The target is flavodoxin.

Target sequence: MSKVAVVFWSASGNTAAMATAIGDAAASNGAEVEYLAPADFSSAKVGDYDAIAFGCPAMGAEVLEEVEFEPMFTEVEGSLKGKKIGLFGSYGWGDGQWMRDWQERAIASGANLVMDGVMANYTPDETALGECASLGAALAQ

Starting minibinder sequence: NHSLAELARKAKLLSKIVKRFPILAKRYEEEKAAGRVDPDIEKSFLDIEKNVNKAIAGGQSVEFLTDTLKSIFKLFDVLQ

Predicted complex (target, then binder):
């Protein structure tokens, strides 16, 4: 039985909807799922989980959210070598650059990125939620 | 008490506020022109603008600067 953490930041609810779809799919595949805010996650907790989904929407400057999420991710990324992870988030008028940069960063940390980061443009549509489910299933393996 | 570490922390926060707020303001004006700004969003933006002006004027606490930057990011996500 795998243990999966879904660690995310959301204000609009779009990234939260993606997190729910990921967690539901992971649970449907036999995983124990825990949802955490960035403030509740740290490098000390990385080893508690078999896989981790990280979620953060694109901000207006193609950056991660800088008050809560970025400090957490900066602190944990040095502990992700070999760890099974996924990335997800929503964006608006950009073109996904924040996710491409974030993926490069995660790969550079040595993490095992199980698939390309899952993106939703604005409110997640059926296709984006389906990709979230695929990510959740992959993290549960 | 104004330690060098505290002054550096304030400078970092202020730098982020000054860098991020113009981008938010541009996004807000685009949404307003499109008719997608309700009174709650308008109040949020005007409050942020007032707080950014206070931050630039100086003399604000670490907590005030942090809260201002938080509100900028929350409104970014709402406006997308």
């Amino acid at each position: 039985m795998s243990k999966v953490a879904v660690v995310f930041w959301s204000a609009s609810g779009n990234t939260a909807a993606m997190a729910t779809a990921i967690g539901d799919a992971a649970a449907s595949n036999g995983a124990e799922v825990e949802y955490l805010a960035p403030a509740d996650f740290s490098s000390a907790k990385v080893g508690d989980y078999d896989a981790i989904a990280f979620g953060c929407p694109a901000m207006g400057a193609e950056v991660l959210e800088e008050v809560e999420f970025e400090p957490m991710f900066t602190e944990v990324e040095g502990s992700l070598k070999g760890k099974k992870i996924g990335l997800f988030g929503s964006y608006g008028w950009g073109d996904g650059q924040w996710m491409r940069d974030w993926q490069e960063r995660a790969i550079a940390s040595g993490a095992n990125l199980v698939m390309d980061g899952v993106m939703a443009n604005y409110t997640p549509d059926e296709t984006a939620l389906g990709e979230c489910a695929s990510l959740g299933a992959a993290l549960a393996q | 008490n104004h330690s060098l570490a505290e002054l550096a922390r304030k400078a970092k926060l202020l730098s982020k506020i000054v860098k991020r707020f113009p981008i938010l303001a541009k996004r807000y004006e685009e949404e307003k022109a499109a008719g997608r700004v309700d009174p709650d969003i308008e109040k949020s933006f005007l409050d942020i603008e007032k707080n950014v002006n206070k931050a630039i004027a100086g003399g604000q606490s670490v907590e005030f600067l942090t809260d201002t930057l938080k509100s900028i990011f929350k409104l970014f996500d709402v406006l997308q």

All structures and binding effects described here are computed predictions, with no experimental measurement behind them.

In the starting design, the first template, Lys16 grazes target Glu66 and Lys70 rests against target Val67. What do K16H and K70Q do together?

Prediction: The mutant is a poorer predicted binder. His16 hydrogen-bonds to Glu66, while Gln70 keeps the Val67 contact and hydrogen-bonds to target Glu68. These bonds may not make up for removing positive charge beside an acidic patch.

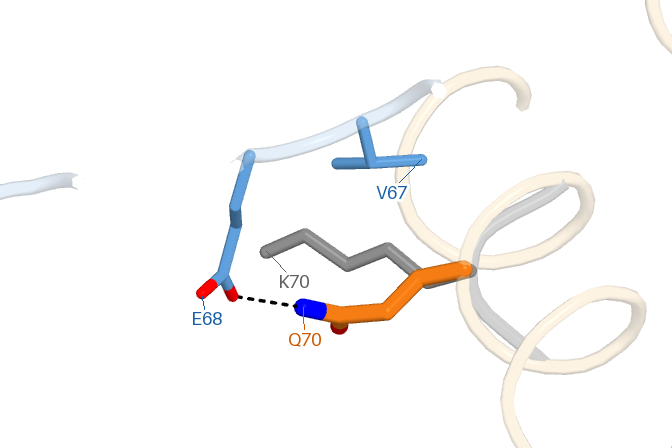
K70Q near target Val67 and Glu68, with the old side chain gray, the new one orange and target residues blue. These views use one predicted model apiece and draw its polar contacts as dashes; only those that persist from model to model count as bonds in the text.

What happens when Lys16, at the fringe of target Glu66, takes the replacement K16E?

Prediction: Predicted affinity is far lower. No reliable bound arrangement emerges, plausibly because the new carboxylate repels Glu66.

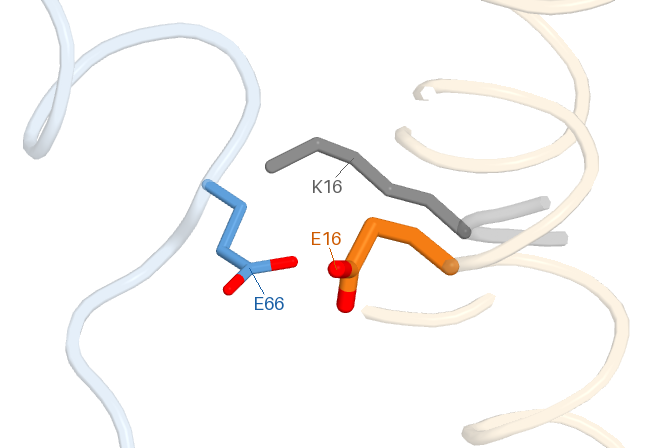
K16E beside target Glu66.

The binder's terminal Gln80 hydrogen-bonds to target Ser90 and lies against target Tyr122. How does Q80L fare?

Prediction: This is a much poorer predicted binder, and its placement is uncertain. Leucine's side chain cannot form hydrogen bonds, which this site may require.

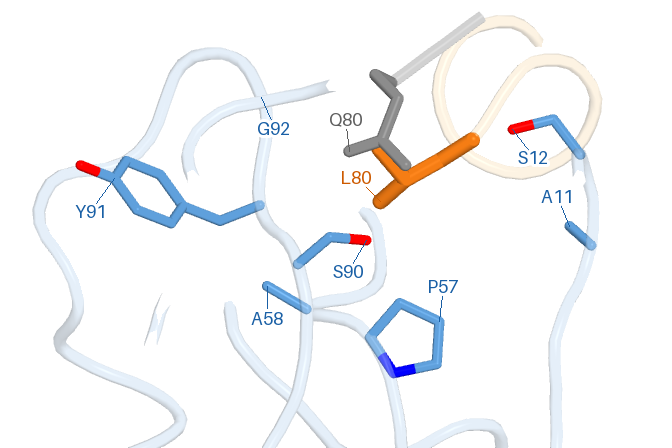
Q80L among target Ala58, Ser90, Tyr91 and Gly92.

Binder Arg20 touches target Val63 and forms a salt bridge with Glu66. Binder Asp77 nestles against target Trp9, Ala11, Ser12 and Pro57, hydrogen-bonding to the Ala11 and Ser12 backbone and the Ser12 hydroxyl. What follows from R20Y with D77S?

Prediction: The pair lowers predicted affinity and leaves no dependable model of the complex. Tyrosine cannot form the salt bridge and serine may be too short to reach the loop, so either could be responsible.

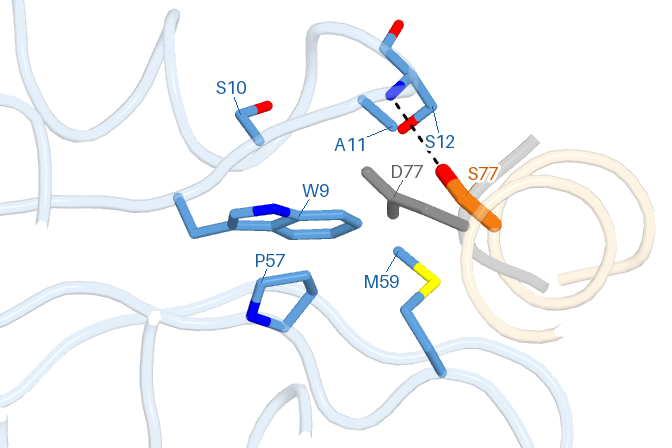
D77S near target Trp9, Ala11, Ser12 and Pro57.

Binder Lys70 leans on target Val67. What is the effect of K70R?

Prediction: Predicted affinity is higher, and this mutant becomes the template. Arg70 retains Val67 and adds a salt bridge to target Glu68, while binder Lys16 settles against target Glu66. Arginine's longer reach and broad charged tip probably let it serve the nonpolar and acidic neighbors at once.

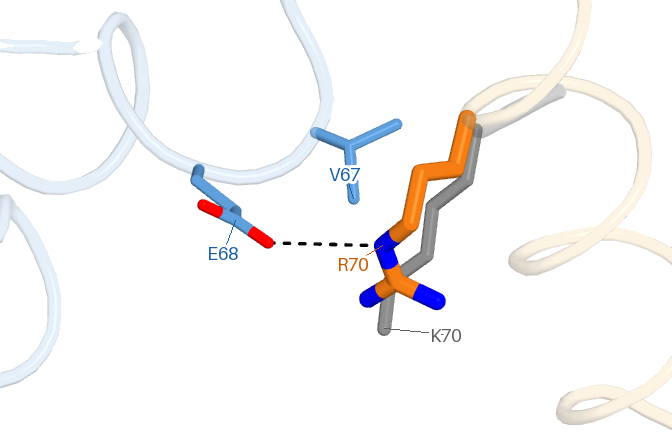
K70R with target Val67 and Glu68.

Binder Lys74 contacts target Ala11, and binder Val78 just brushes target Ser12. How do K74I and V78I compare with the template?

Prediction: They give a better predicted binder, and both are carried forward. Ile74 still meets Ala11, and Ile78 still only skims Ser12. Isoleucine may suit alanine's nonpolar surface, but the unchanged contacts do not explain the gain.

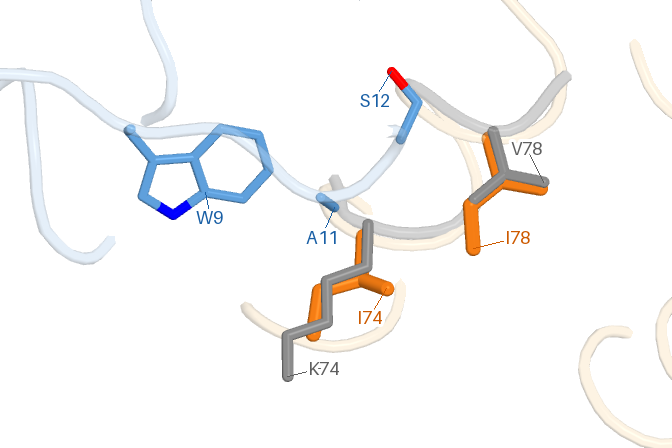
K74I and V78I near target Trp9, Ala11 and Ser12.

Binder Leu69 sits against target Val67, while binder Asp77 holds the target's Ala11–Ser12 loop and now also touches its Met59. What comes of L69M with D77N?

Prediction: Predicted affinity falls sharply, and the binder cannot be placed reliably. Asparagine loses the charge and swaps an acceptor oxygen for a donor group, likely a poor match for backbone NH groups. Methionine may also contribute.

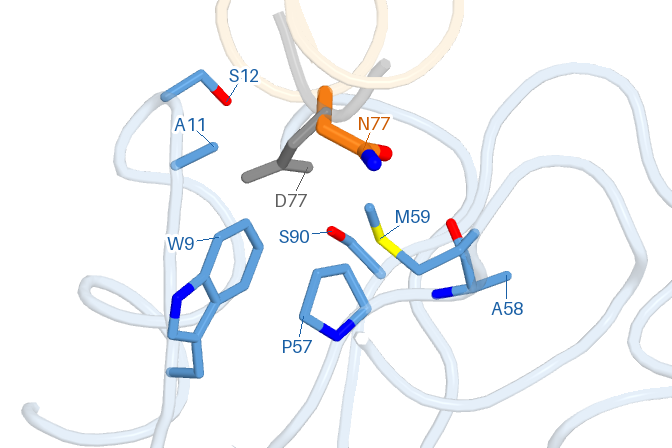
D77N among target Trp9, Ala11, Ser12 and Met59.

Binder Arg70 spans target Val67 and Glu68. What does R70V do?

Prediction: The result is a far poorer predicted binder with no well-defined docking position. Short, uncharged valine cannot pair with Glu68 and may also fall short of Val67.

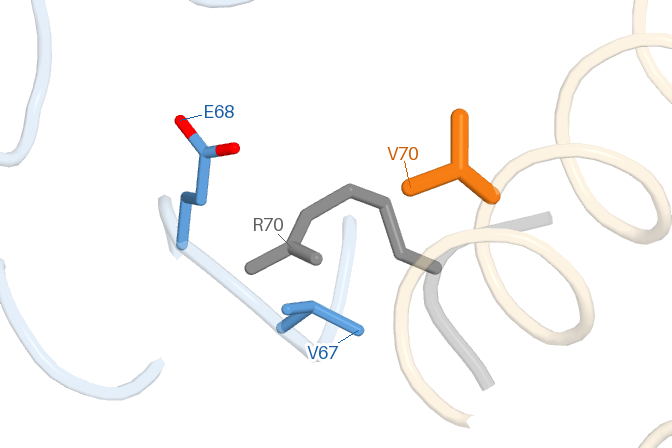
R70V beside target Val67 and Glu68.

Binder Arg20 engages target Val63 and Glu66, and binder Ile74 covers target Ala11. How does a mutant with R20K and I74V perform?

Prediction: Its predicted affinity is lower. Lys20 preserves the salt bridge but loses Val63, and Val74 still touches Ala11. Binder Lys16 and Phe73 also lose their packing against target Glu66 and Val63, respectively. Charge alone may be insufficient at position 20, though the smaller residue at 74 could matter too.

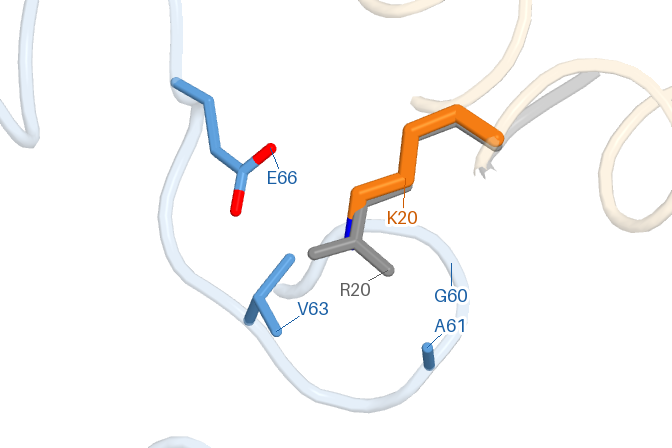
R20K near target Gly60, Ala61, Val63 and Glu66.

Binder Phe73 lies across target Met59, Val63, Glu65 and Glu66. What is expected of F73R?

Prediction: Predicted affinity is much lower, and the modelled complex is unreliable. Despite the nearby glutamates, this spot seems to need a flat hydrophobic ring more than a positive charge.

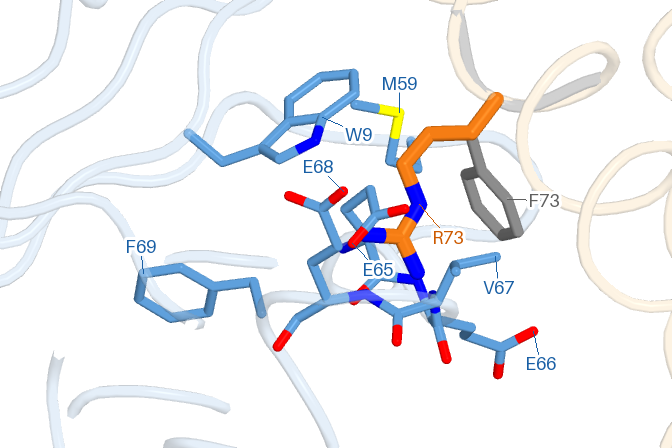
F73R overlaid on the template's pose, with target Trp9, Met59, Glu65 and Glu66.

Binder Phe76 rests on target Gly60, and binder Asp77 bonds to the target's Ala11–Ser12 loop. What happens with F76T and D77S?

Prediction: This mutant is a much poorer predicted binder. Thr76 only grazes target Gly60 and Trp93, and Ser77 keeps just target Trp9, without the loop hydrogen bonds. Binder Gln80 trades its bond to target Ser90 for contact with Trp93, and binder Phe73 leaves target Val63. Both new side chains appear too small for their sites.

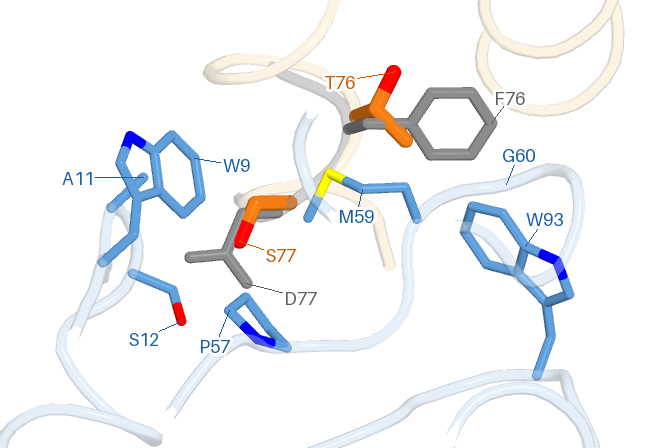
F76T and D77S with target Trp9, Ala11, Ser12, Gly60 and Trp93.

In the template, Lys16 contacts target Glu66 and Phe76 contacts target Gly60. What do K16L and F76H bring?

Prediction: Predicted affinity is higher, so both replacements enter the template. Leu16 hardly reaches Glu66, while His76 hydrogen-bonds to the Gly60 backbone and packs against target Met59 and Trp93. Binder Phe73 exchanges target Val63 for Trp9 and Val67, binder Leu79 gains Trp93, and binder Gln80 loses target Ser90 and Tyr122. A ring that both packs and hydrogen-bonds is a plausible advantage, although neither replacement is tested alone.

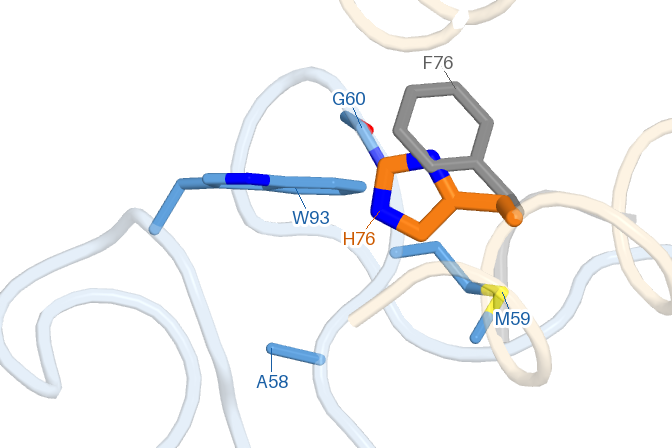
F76H among target Ala58, Met59, Gly60 and Trp93.

Binder Asp77 still hydrogen-bonds to target Ala11 and Ser12. What does D77S do by itself?

Prediction: It makes a far poorer predicted binder, with no trustworthy bound structure. This isolates the importance of Asp77, whose carboxylate probably supplies both the reach and the charge that suit the loop.

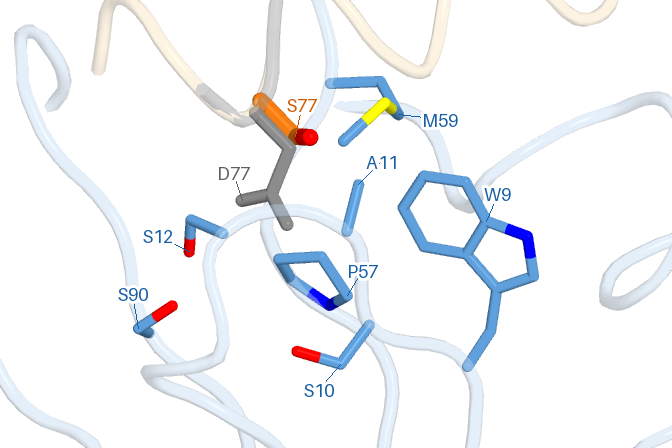
D77S overlaid on the template's pose, with target Trp9, Ala11, Ser12 and Pro57.

Binder Arg27 lies against target Trp93, and binder His76 engages target Met59, Gly60 and Trp93. How do R27K and H76F fare together?

Prediction: The mutant has lower predicted affinity. Lys27 makes no lasting contact, and Phe76 touches only Gly60, without a hydrogen bond. Binder Leu79 and Gln80 also lose Trp93, and binder Phe73 loses target Val67. Uncovering Trp93 is a likely cost.

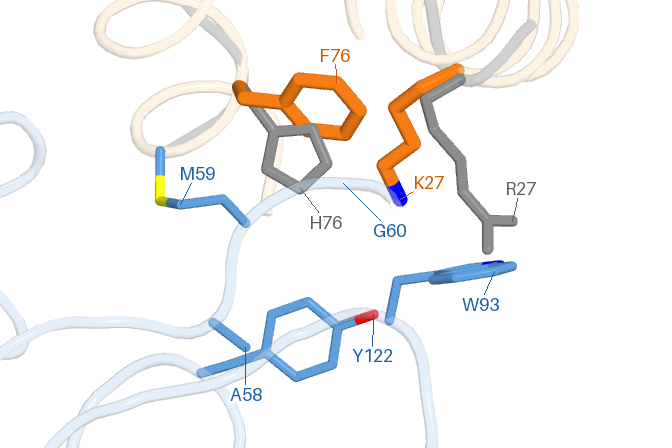
R27K and H76F near target Met59, Gly60 and Trp93.

Binder Glu31 hydrogen-bonds to target Trp93, while binder Arg70 touches target Val67 and pairs with Glu68. What results from E31F with R70Y?

Prediction: Predicted affinity is far lower, and the binding geometry is unresolved. Phenylalanine cannot keep the hydrogen bond, nor tyrosine the salt bridge; either loss could account for the drop.

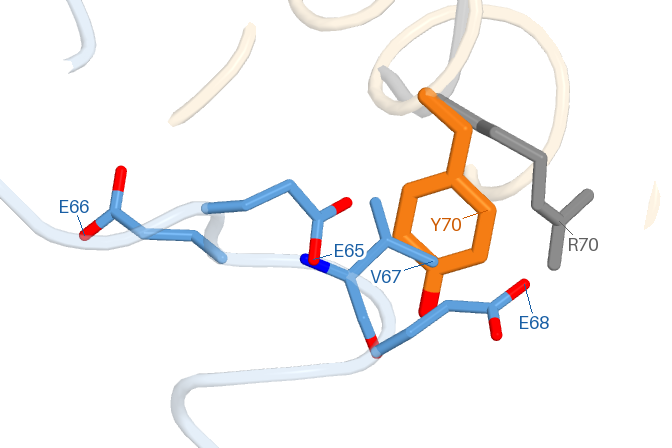
R70Y overlaid on the template's pose, with target Glu65, Glu66, Val67 and Glu68.

The template's Leu69 meets target Val67, and its Ile78 now rests on target Ala11. What is the effect of L69I with I78T?

Prediction: A much poorer predicted binder results. Ile69 keeps Val67, but Thr78 leaves Ala11 and merely brushes target Ser12, while binder Asp77 loses packing against target Ser12 and Met59. Looser packing around Asp77 may contribute, though these modest changes do not fully explain so large a loss.

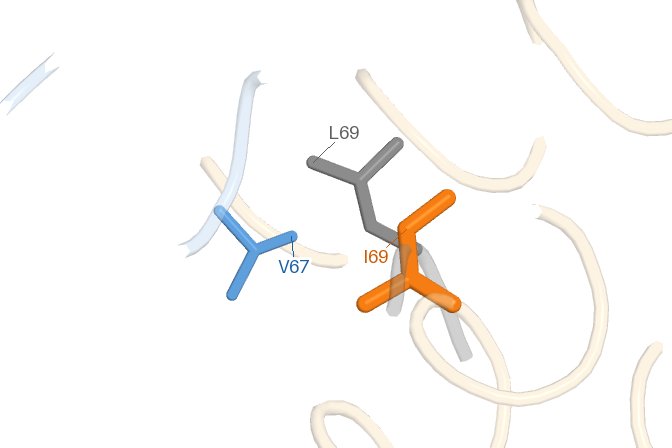
L69I beside target Val67.

The best design overall carries K16L, K70R, K74I, F76H and V78I, and is a far better predicted binder than the start.

Final sequence: NHSLAELARKAKLLSLIVKRFPILAKRYEEEKAAGRVDPDIEKSFLDIEKNVNKAIAGGQSVEFLTDTLRSIFILHDILQ

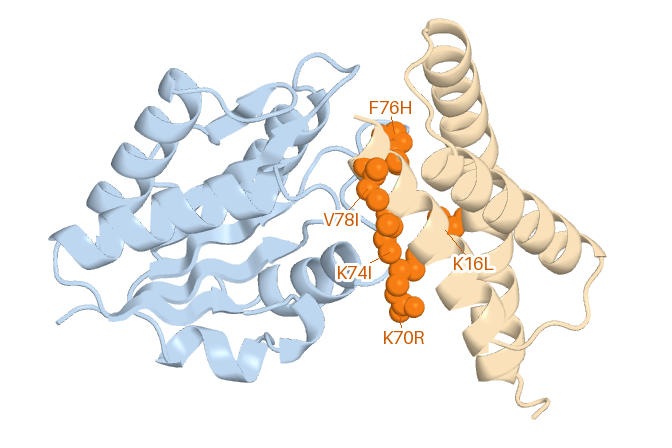
The final complex, with flavodoxin pale blue, the binder pale orange and side chains that differ from the start as orange spheres.

The predictions favor an interface built mainly on the binder's third helix. There, Asp77 supplies a carboxylate to the target's Ala11–Ser12 loop, Phe73 lays a hydrophobic ring against target Trp9, Met59 and Glu65 to Val67, and Arg70 reaches target Val67 and Glu68. Polar Gln80 is also favored, and in the final model it bonds to the backbone of target Ala58 and Gly92.

With less certainty, because the replacements come in pairs, the predictions favor nonpolar Leu69, Ile74 and Ile78, a hydrogen-bonding His76 ring at target Gly60, Arg20 at target Val63 and Glu66, and Arg27 and Glu31 around target Trp93. They argue against an acid at binder position 16, leucine at 80, an uncharged residue at 70, arginine at 73, and shortening or neutralizing Asp77.